A helical minibinder against a Dyella tetratricopeptide repeat protein

The target was a tetratricopeptide repeat protein from Dyella, or possibly one domain of it: MNPLAHSCDQTVIDRISALMQTSDSQALAAIDEAIAQWPSDTRLHLLRGAIFGHLARFDEARHALSRAVALDPDFAMARFMLGQLEIQSGHPTDALVVLQPLAEHGQDDAIRLFAAGLIDLLQNRLSTAAKFLRAGLNASPAYPALEPYIHSVLNGIGDAAGKRDSNVSPDLEIDQQANHLLLGDYLRSKH

The starting binder had 65 residues arranged in two helices: MSSEKEWKRIIALLRLYFVEFLYGFFMYIFGIDDPEEEEKLRERMQRDYDEAYEAYLRELEEDDE

The two are predicted to dock like this:
């Protein structure tokens, strides 16, 4: 096997995307078939975990995401997703454990900075959490699809963490009302 | 105590925003850039978010007892 060819083709990912739009169950079945052929493709395990998390099947999601982290411990997105799942399933202390390696060295990329922000947020350190989250929004490379989520988190942690900074953007009306704003409204307004 | 209550409120907010995170992740990993496909996901996200928001409100009411 070619060491660089441990990943499935994009056509497999595109098929999973199409199936997910009609049935999460069919998407999971297609993912399991793909894992049989590419058992070390971290993206497949990550997708499996995300879909289980969406279905609130938290033990199955945790197993899949733990597999993704084990396959590539330096893949920041996999740890970030597992941390999010632990928060969602009511295990914020486990989320701290999973996320901590992302914050220990080189907080230069967006996902690591977001993780550092979430760690501080989980420990009720709101000002430093907001600082890290904003730094992640300014990091390169960017993750534009995740930015509405980060803005929602910033607004949700309230006035003391975010509004007294000079970070109020004229292009972004995220003051006191943004706690319930959704990705779609944000993306539509940016269109 | 306000510290523990504030921490629980923060956790509840993060759980609410998990829906927004998941849809952002799906758009990222699938590379979705077709406007029609993007709007369909946004509509699904809005419905899921509305359900999560109602659950979040119920969770806050239970904690205030």
């Amino acid at each position: 096997m070619n060491p660089l060819a441990h990943s499935c083709d994009q056509t497999v990912i595109d098929r999973i995307s199409a199936l997910m739009q009609t049935s999460d169950s069919q998407a999971l079945a297609a993912i399991d078939e793909a894992i049989a052929q590419w058992p070390s493709d971290t993206r497949l395990h990550l997708l499996r975990g995300a879909i289980f998390g969406h279905l609130a099947r938290f033990d199955e999601a945790r197993h899949a995401l733990s597999r993704a982290v084990a396959l590539d411990p330096d893949f920041a997105m996999a740890r970030f997703m597992l941390g999010q799942l632990e928060i969602q399933s009511g295990h914020p202390t486990d989320a701290l454990v999973v996320l901590q390696p992302l914050a220990e060295h080189g907080q230069d990329d967006a996902i690591r900075l977001f993780a550092a922000g979430l760690i501080d947020l989980l420990q009720n350190r709101l000002s430093t959490a907001a600082k890290f989250l904003r730094a992640g929004l300014n990091a390169s490379p960017a993750y534009p699809a995740l930015e509405p989520y980060i803005h929602s988190v910033l607004n949700g942690i309230g006035d003391a963490a975010g509004k007294r900074d000079s970070n109020v953007s004229p292009d972004l009306e995220i003051d006191q009302q943004a706690n319930h704003l959704l990705l779609g409204d944000y993306l539509r307004s940016k269109h | 105590m306000s510290s523990e209550k504030e921490w629980k409120r923060i956790i509840a907010l993060l759980r609410l925003y998990f829906v927004e995170f998941l849809y952002g992740f799906f758009m990222y990993i699938f590379g979705i850039d077709d406007p029609e496909e993007e709007e369909k996901l946004r509509e699904r996200m809005q419905r899921d978010y509305d359900e999560a928001y109602e659950a979040y409100l119920r969770e806050l009411e239970e904690d205030d007892e």

The site was largely helical and hydrophobic. The binder's first helix lay along it, with W7 near target L122 at one end, F18 and F21 against target Q84 in the middle, and F26 and F30 on target M20 at the other end. The second helix added hydrogen bonds to target Q21 and H54. All structures and binding effects described here were predicted from computer models, and none was measured.

In each round, substitutions were made in the parent, the best design up to that point, and the variant was compared with it.

The first round tested Y23F, and its predicted effect on binding was strongly detrimental. The tyrosine, in the first helix, had only grazed target H54, whereas the phenylalanine rested on target L183. Elsewhere, binder E37 lost its hydrogen bond to target Q21, and binder L22 left target M81. These changes did not readily explain so large a penalty for removing a hydroxyl group, and the starting design remained the parent.

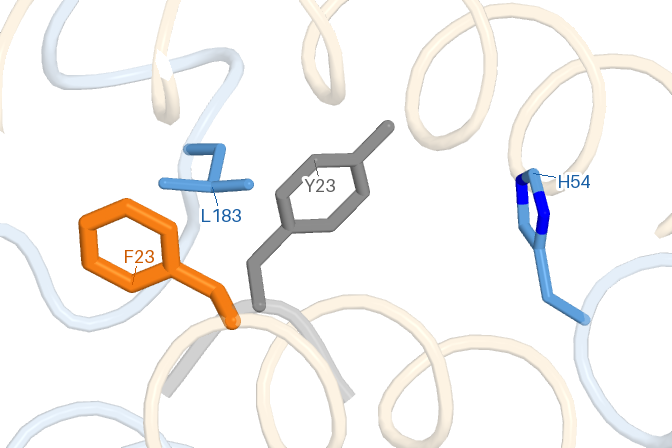
Y23F with target H54 and L183, showing the old side chain in gray, the new one in orange and target residues in blue. The close-ups each come from a single predicted structure, whose polar contacts are dashed; the text goes by what most predictions agree on, which may be fewer bonds.

Introduced together into the parent's first helix, R15N+Y28I produced a large loss in predicted binding. R15 had lain against target I87 and Q88 and hydrogen-bonded to the Q88 backbone; the shorter asparagine merely touched Q88. At position 28, isoleucine kept target Y143 but exchanged M77 for A145 and L146. The binder shifted on the target, and either substitution could have been responsible. Both were discarded.

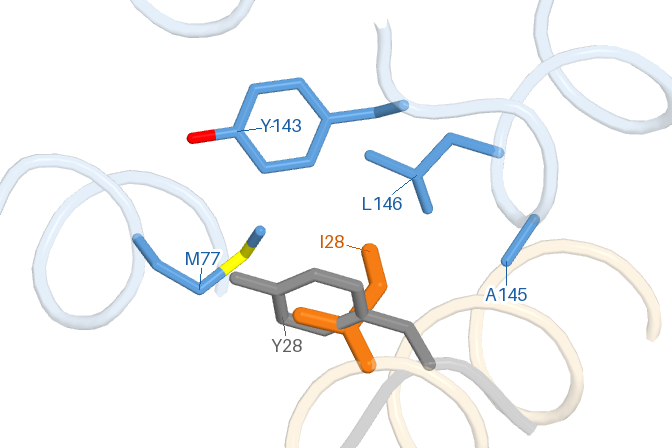
Y28I, one substitution of the pair, with target M77, Y143, A145 and L146.

The W7K variant showed a gain in predicted affinity and became the parent. Near the start of the first helix, the tryptophan had covered target P92 and L122 and hydrogen-bonded to the L122 backbone. Lysine only brushed target L122 and N124, while binder I10 gained contact with target L126. A flexible, charged side chain may have suited this edge of the site better than a bulky ring, though the direct contacts alone would have suggested a loss.

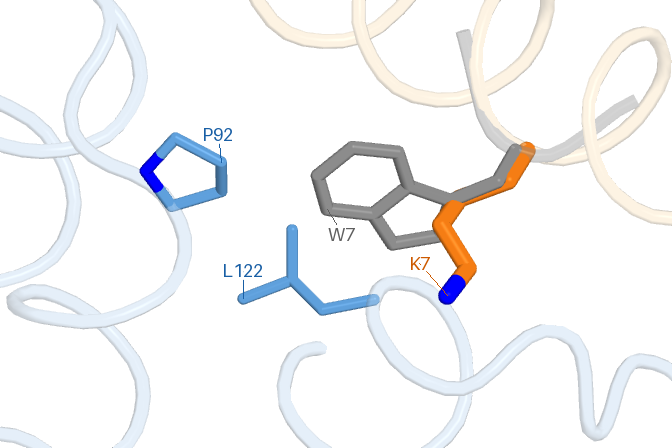
W7K beside target P92 and L122.

Against the target, the Y23L form was predicted to perform better than the parent, and it was carried forward. Leucine gave up the tyrosine's faint touch on target H54 and made no lasting contact of its own. Nearby, binder F18 gained target G53 and binder F25 gained target L47, although hydrogen bonds to target S152 and H54 were lost. Phenylalanine had also lacked the hydroxyl and had fared badly, so the benefit may have come from removing the ring and letting neighboring residues settle.

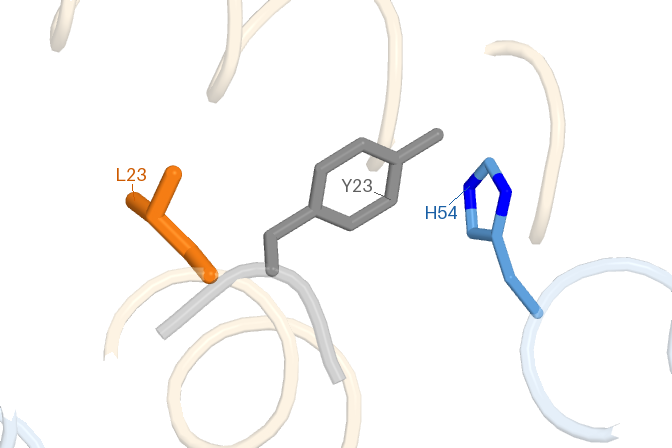
Y23L near target H54.

With E20I in its first helix, the binder was likely to bind far more poorly than the parent. Isoleucine kept the glutamate's contacts with target P148 and Y149 and added L183 and Y186. The binder moved, however, and its I10, L22 and F25 lost their respective holds on target L126, M81 and L47. The new hydrophobic contacts seemed to come at the expense of established ones, and E20 was retained.

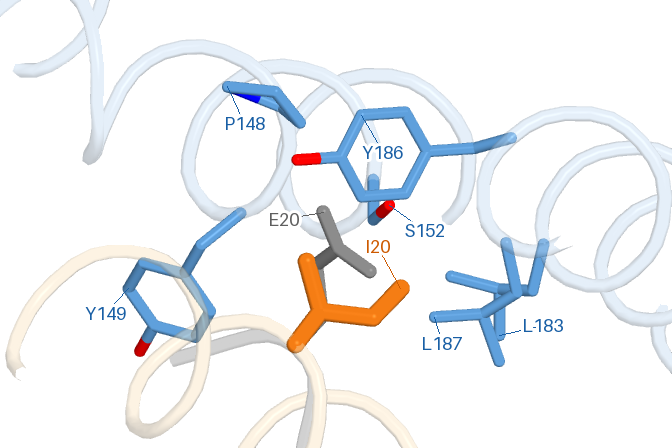
E20I among target P148, Y149, S152, L183, Y186 and L187.

The computed effect of R15L was strongly unfavorable. Arginine had packed against target Q88 while donating a hydrogen bond to its backbone, something a leucine side chain cannot do. The variant had no reliable placement on the target, so its contacts could not be read. Together with the earlier asparagine variant, this suggested that position 15 needed both length and a hydrogen-bond donor. The arginine stayed.

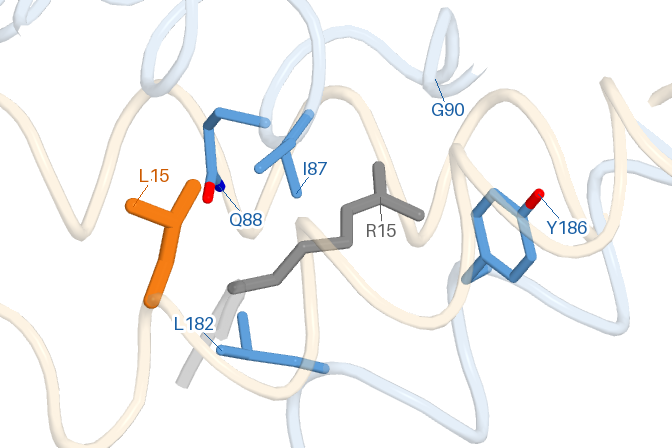
R15L, with the variant overlaid on the earlier design's pose, near target I87, Q88 and G90.

Placed in the parent, F18W produced a loss in predicted binding and was set aside. Phenylalanine had sat in the middle of the first helix against target G53, Q84 and Q88. Tryptophan kept these contacts, added target L85 and hydrogen-bonded to the G53 backbone. The contacts therefore did not account for the loss, although the larger ring may have fitted the space less comfortably.

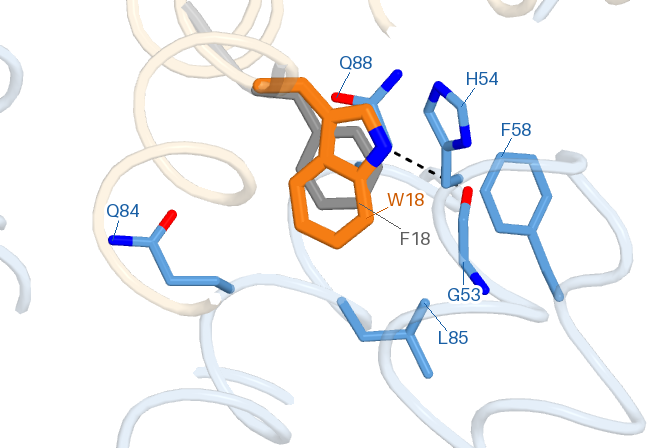
F18W with target G53, H54, F58, Q84, L85 and Q88.

The double variant E6R+Y28W gained predicted affinity and became the parent. At one end of the first helix, E6 had simply touched target N124; arginine hydrogen-bonded to it and reached target L126, and binder S3 also bonded to N124. At the other end, tryptophan preserved the tyrosine's contacts with target M77 and Y143 and extended to F75, as a broader ring could on such a hydrophobic patch. Both changes were plausible contributors, and this round could not separate them.

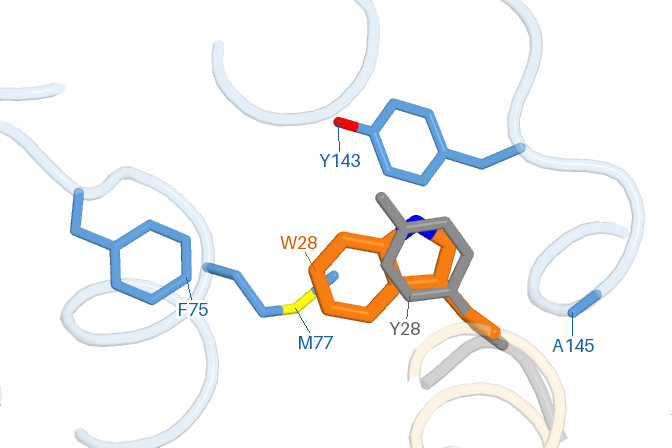
Y28W, one substitution of the pair, with target F75, M77, Y143 and A145.

The E54V form was computed to perform on a par with the parent and was not adopted. The glutamate, in the second helix, had no persistent partner. Valine met target L183 and Y186, and binder L57 also reached Y186, but binder Y49 lost target F58. Added contact with this stretch near the target's C-terminus brought no evident net benefit.

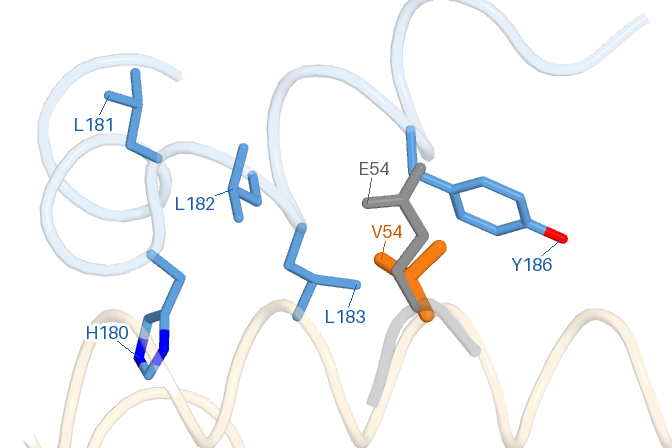
E54V near target H180, L181, L182, L183 and Y186.

F18I made the design a far poorer binder than the parent in the predictions. The phenylalanine had been nestled among target G53, Q84, L85 and Q88, and with isoleucine no dependable binding arrangement emerged. A shorter, branched side chain probably could not replace the flat ring. Since tryptophan had also done worse, the pocket appeared to select for size and shape as well as hydrophobicity. F18 was kept.

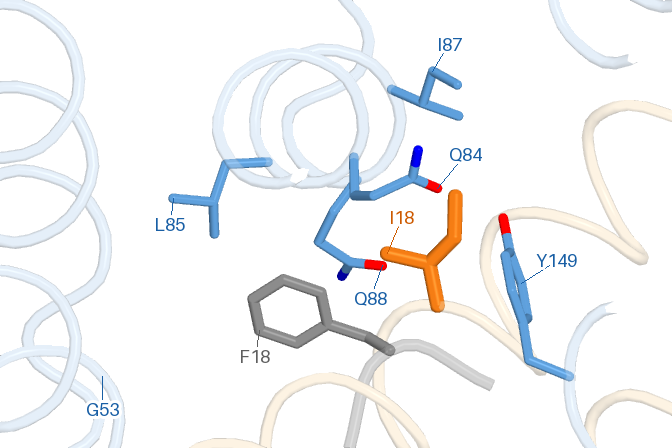
F18I with target G53, Q84, L85, I87, Q88 and Y149.

The effect of R44Q on modelled binding was severely detrimental. From the second helix, R44 had formed a salt bridge with target D24 and hydrogen bonds to the backbone of target M20 and Q21. Glutamine, shorter and uncharged, kept only the bond to M20. The binder shifted, and its L22, F25 and L41 lost hydrophobic contacts. The arginine, which was retained, seemed to fix the position of the whole binder.

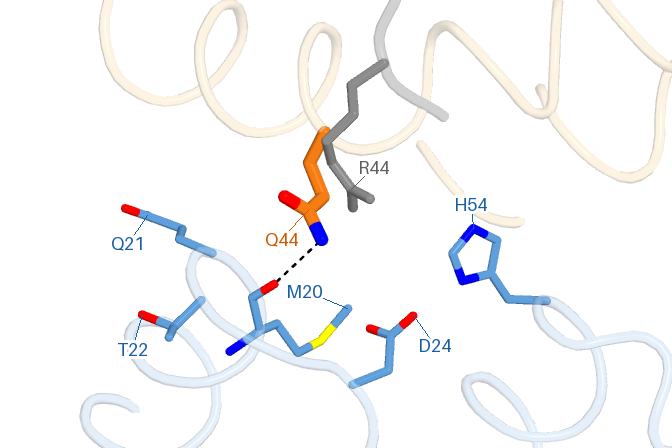
R44Q with target M20, Q21, T22, D24 and H54.

Introduced into the parent, L16F produced no net change in predicted binding. The leucine, although in the first helix, had no consistent contact with the target, and phenylalanine only skimmed target L181. The extra hydrophobic surface apparently had little to pack against, and the parent was left as it was.

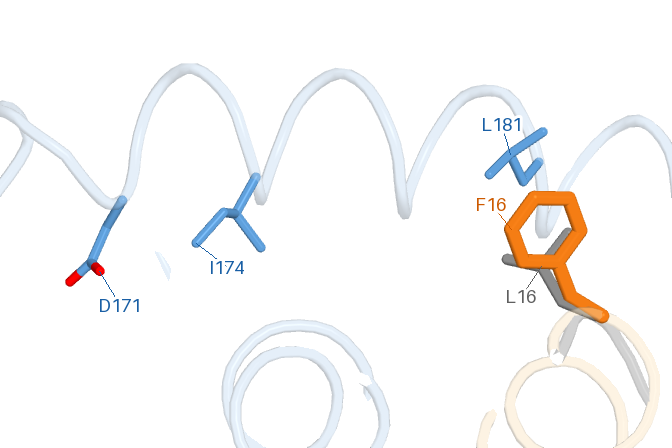
L16F near target D171, I174 and L181.

The L41S variant suffered a large loss of predicted affinity and was dropped. Leucine had packed from the second helix onto target M20, whereas the small, polar serine only grazed target H54. The binder slid, with its L22 leaving target H54 and M81 and its F18 moving from target G53 to F58. L41 had probably served as a hydrophobic brace that held the first helix in register.

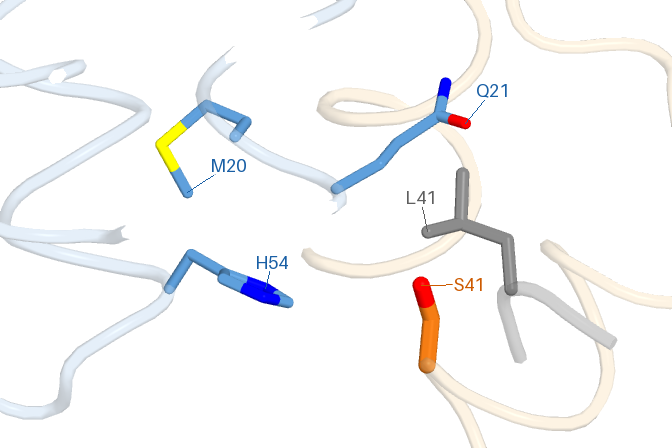
L41S with target M20, Q21 and H54.

Against the target, the R6Q form was predicted to do about as well as the parent, which kept its arginine. Glutamine still touched target N124 but lost the hydrogen bond to it and the contact with target L126. Those interactions thus seemed dispensable. This hinted that Y28W had supplied the earlier joint gain, although it was never tested with the original glutamate at position 6.

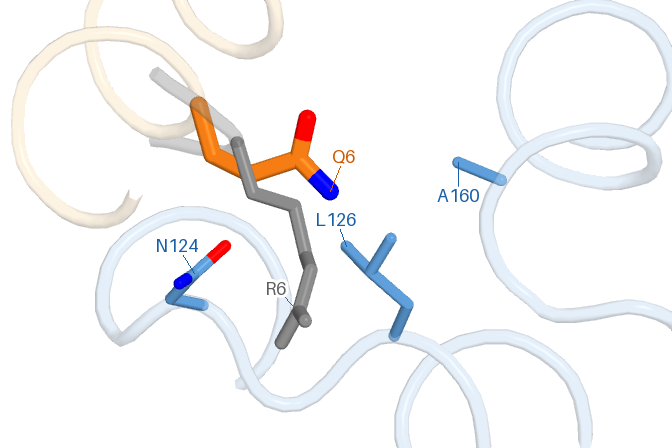
R6Q with target N124, L126 and A160.

With F21L, the design was likely a poorer binder than the parent, and the substitution was not kept. In the center of the first helix, phenylalanine had filled a pocket formed by target F80, M81, Q84, L146 and Y149. Leucine no longer reached L146, and neighboring binder L22 traded target M81 for A50. The smaller side chain presumably underfilled a pocket whose aromatic walls suited a ring.

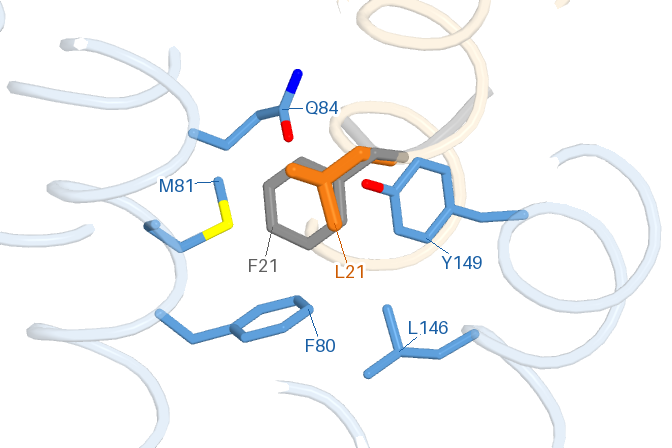
F21L among target F80, M81, Q84, L146 and Y149.

The predicted effect of E20F+M27Y was strongly detrimental. In the parent's first helix, E20 had lain on target P148 and Y149, and M27 had lightly touched target A145. The variant could not be placed with confidence and was discarded. The result agreed with the poor showing of isoleucine at position 20, but the tyrosine at position 27 could equally have contributed.

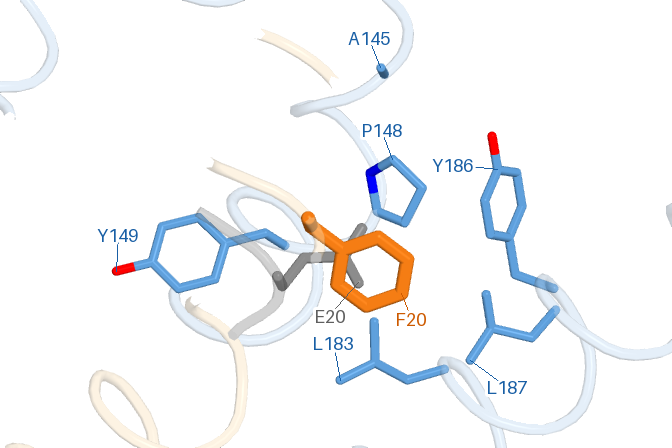
E20F, one substitution of the pair, near target A145, P148, Y149 and L183.

Combined in the parent, L16F+Y56A produced a large loss in computed binding and were not carried forward. F16 touched target Q177, where leucine had no partner. In the second helix, Y56 had packed on target F58, and alanine met target L187 instead. Binder Y49 lost target H54 and F58, and binder D48 came close to the like-charged target D24. Because L16F alone had been neutral, removal of the Y56 ring was the likelier cause.

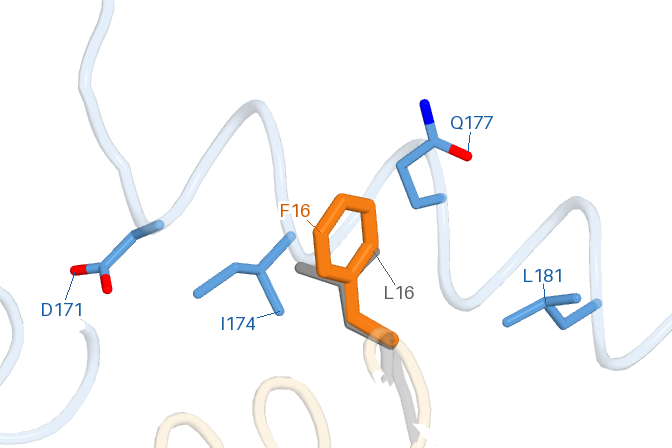
L16F, one substitution of the pair, near target D171, I174, Q177 and L181.

The L22F variant showed a steep fall in predicted affinity and was rejected. Leucine had fitted against target H54 and M81 from the middle of the first helix. Phenylalanine kept M81 but exchanged H54 for target A50 and G53. The binder was displaced, its F18 losing target G53 and Q84 and its F25 losing target L47. The ring was probably too bulky for this closely packed position.

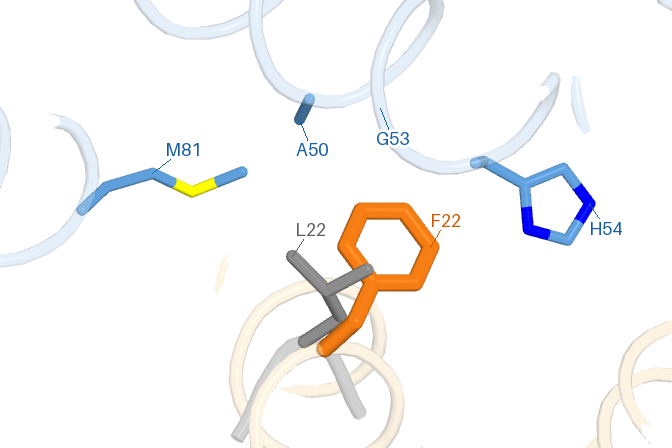
L22F with target A50, G53, H54 and M81.

The best design overall carried E6R+W7K+Y23L+Y28W. Its interface was modelled with confidence, and it was predicted to bind far better than the starting design: MSSEKRKKRIIALLRLYFVEFLLGFFMWIFGIDDPEEEEKLRERMQRDYDEAYEAYLRELEEDDE

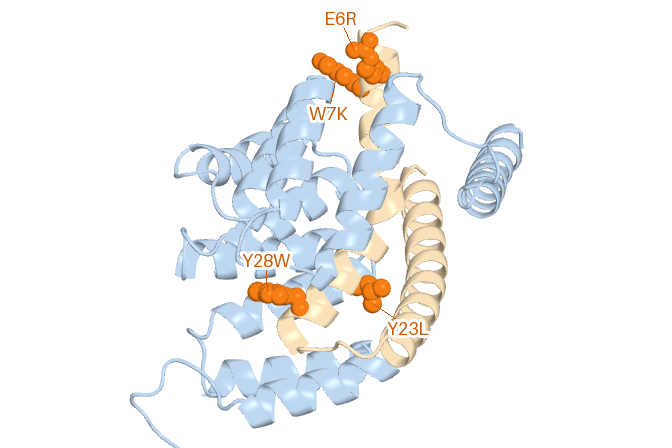
The final complex, with the target in pale blue, the binder in pale orange and side chains that differ from the start as orange spheres.

For this target, the predictions favored a helix with a closely fitted hydrophobic face. Phenylalanine suited binder positions 18 and 21, on either side of target Q84, and leucine suited position 22, against target H54 and M81. Tryptophan at 28 covered target F75, M77 and Y143, while binder F25, F26 and F30, which were never varied, packed around target L47. Long hydrogen-bond donors appeared to set the register: binder R15 at the backbone of target Q88, and binder R44 at the backbone of target M20 and Q21, with a salt bridge to D24. The second helix also benefited from leucine at 41, on target M20, and probably from a ring at 56, on target F58.

Around this core, the predictions favored lysine over tryptophan at binder position 7, leucine over an aromatic at 23, and glutamate over a hydrophobic residue at 20, while positions 6, 16 and 54 tolerated the changes tried. They argued against resizing the central hydrophobic residues, replacing R15 or R44, and adding contacts near the target's C-terminus at the cost of the fit along the main site.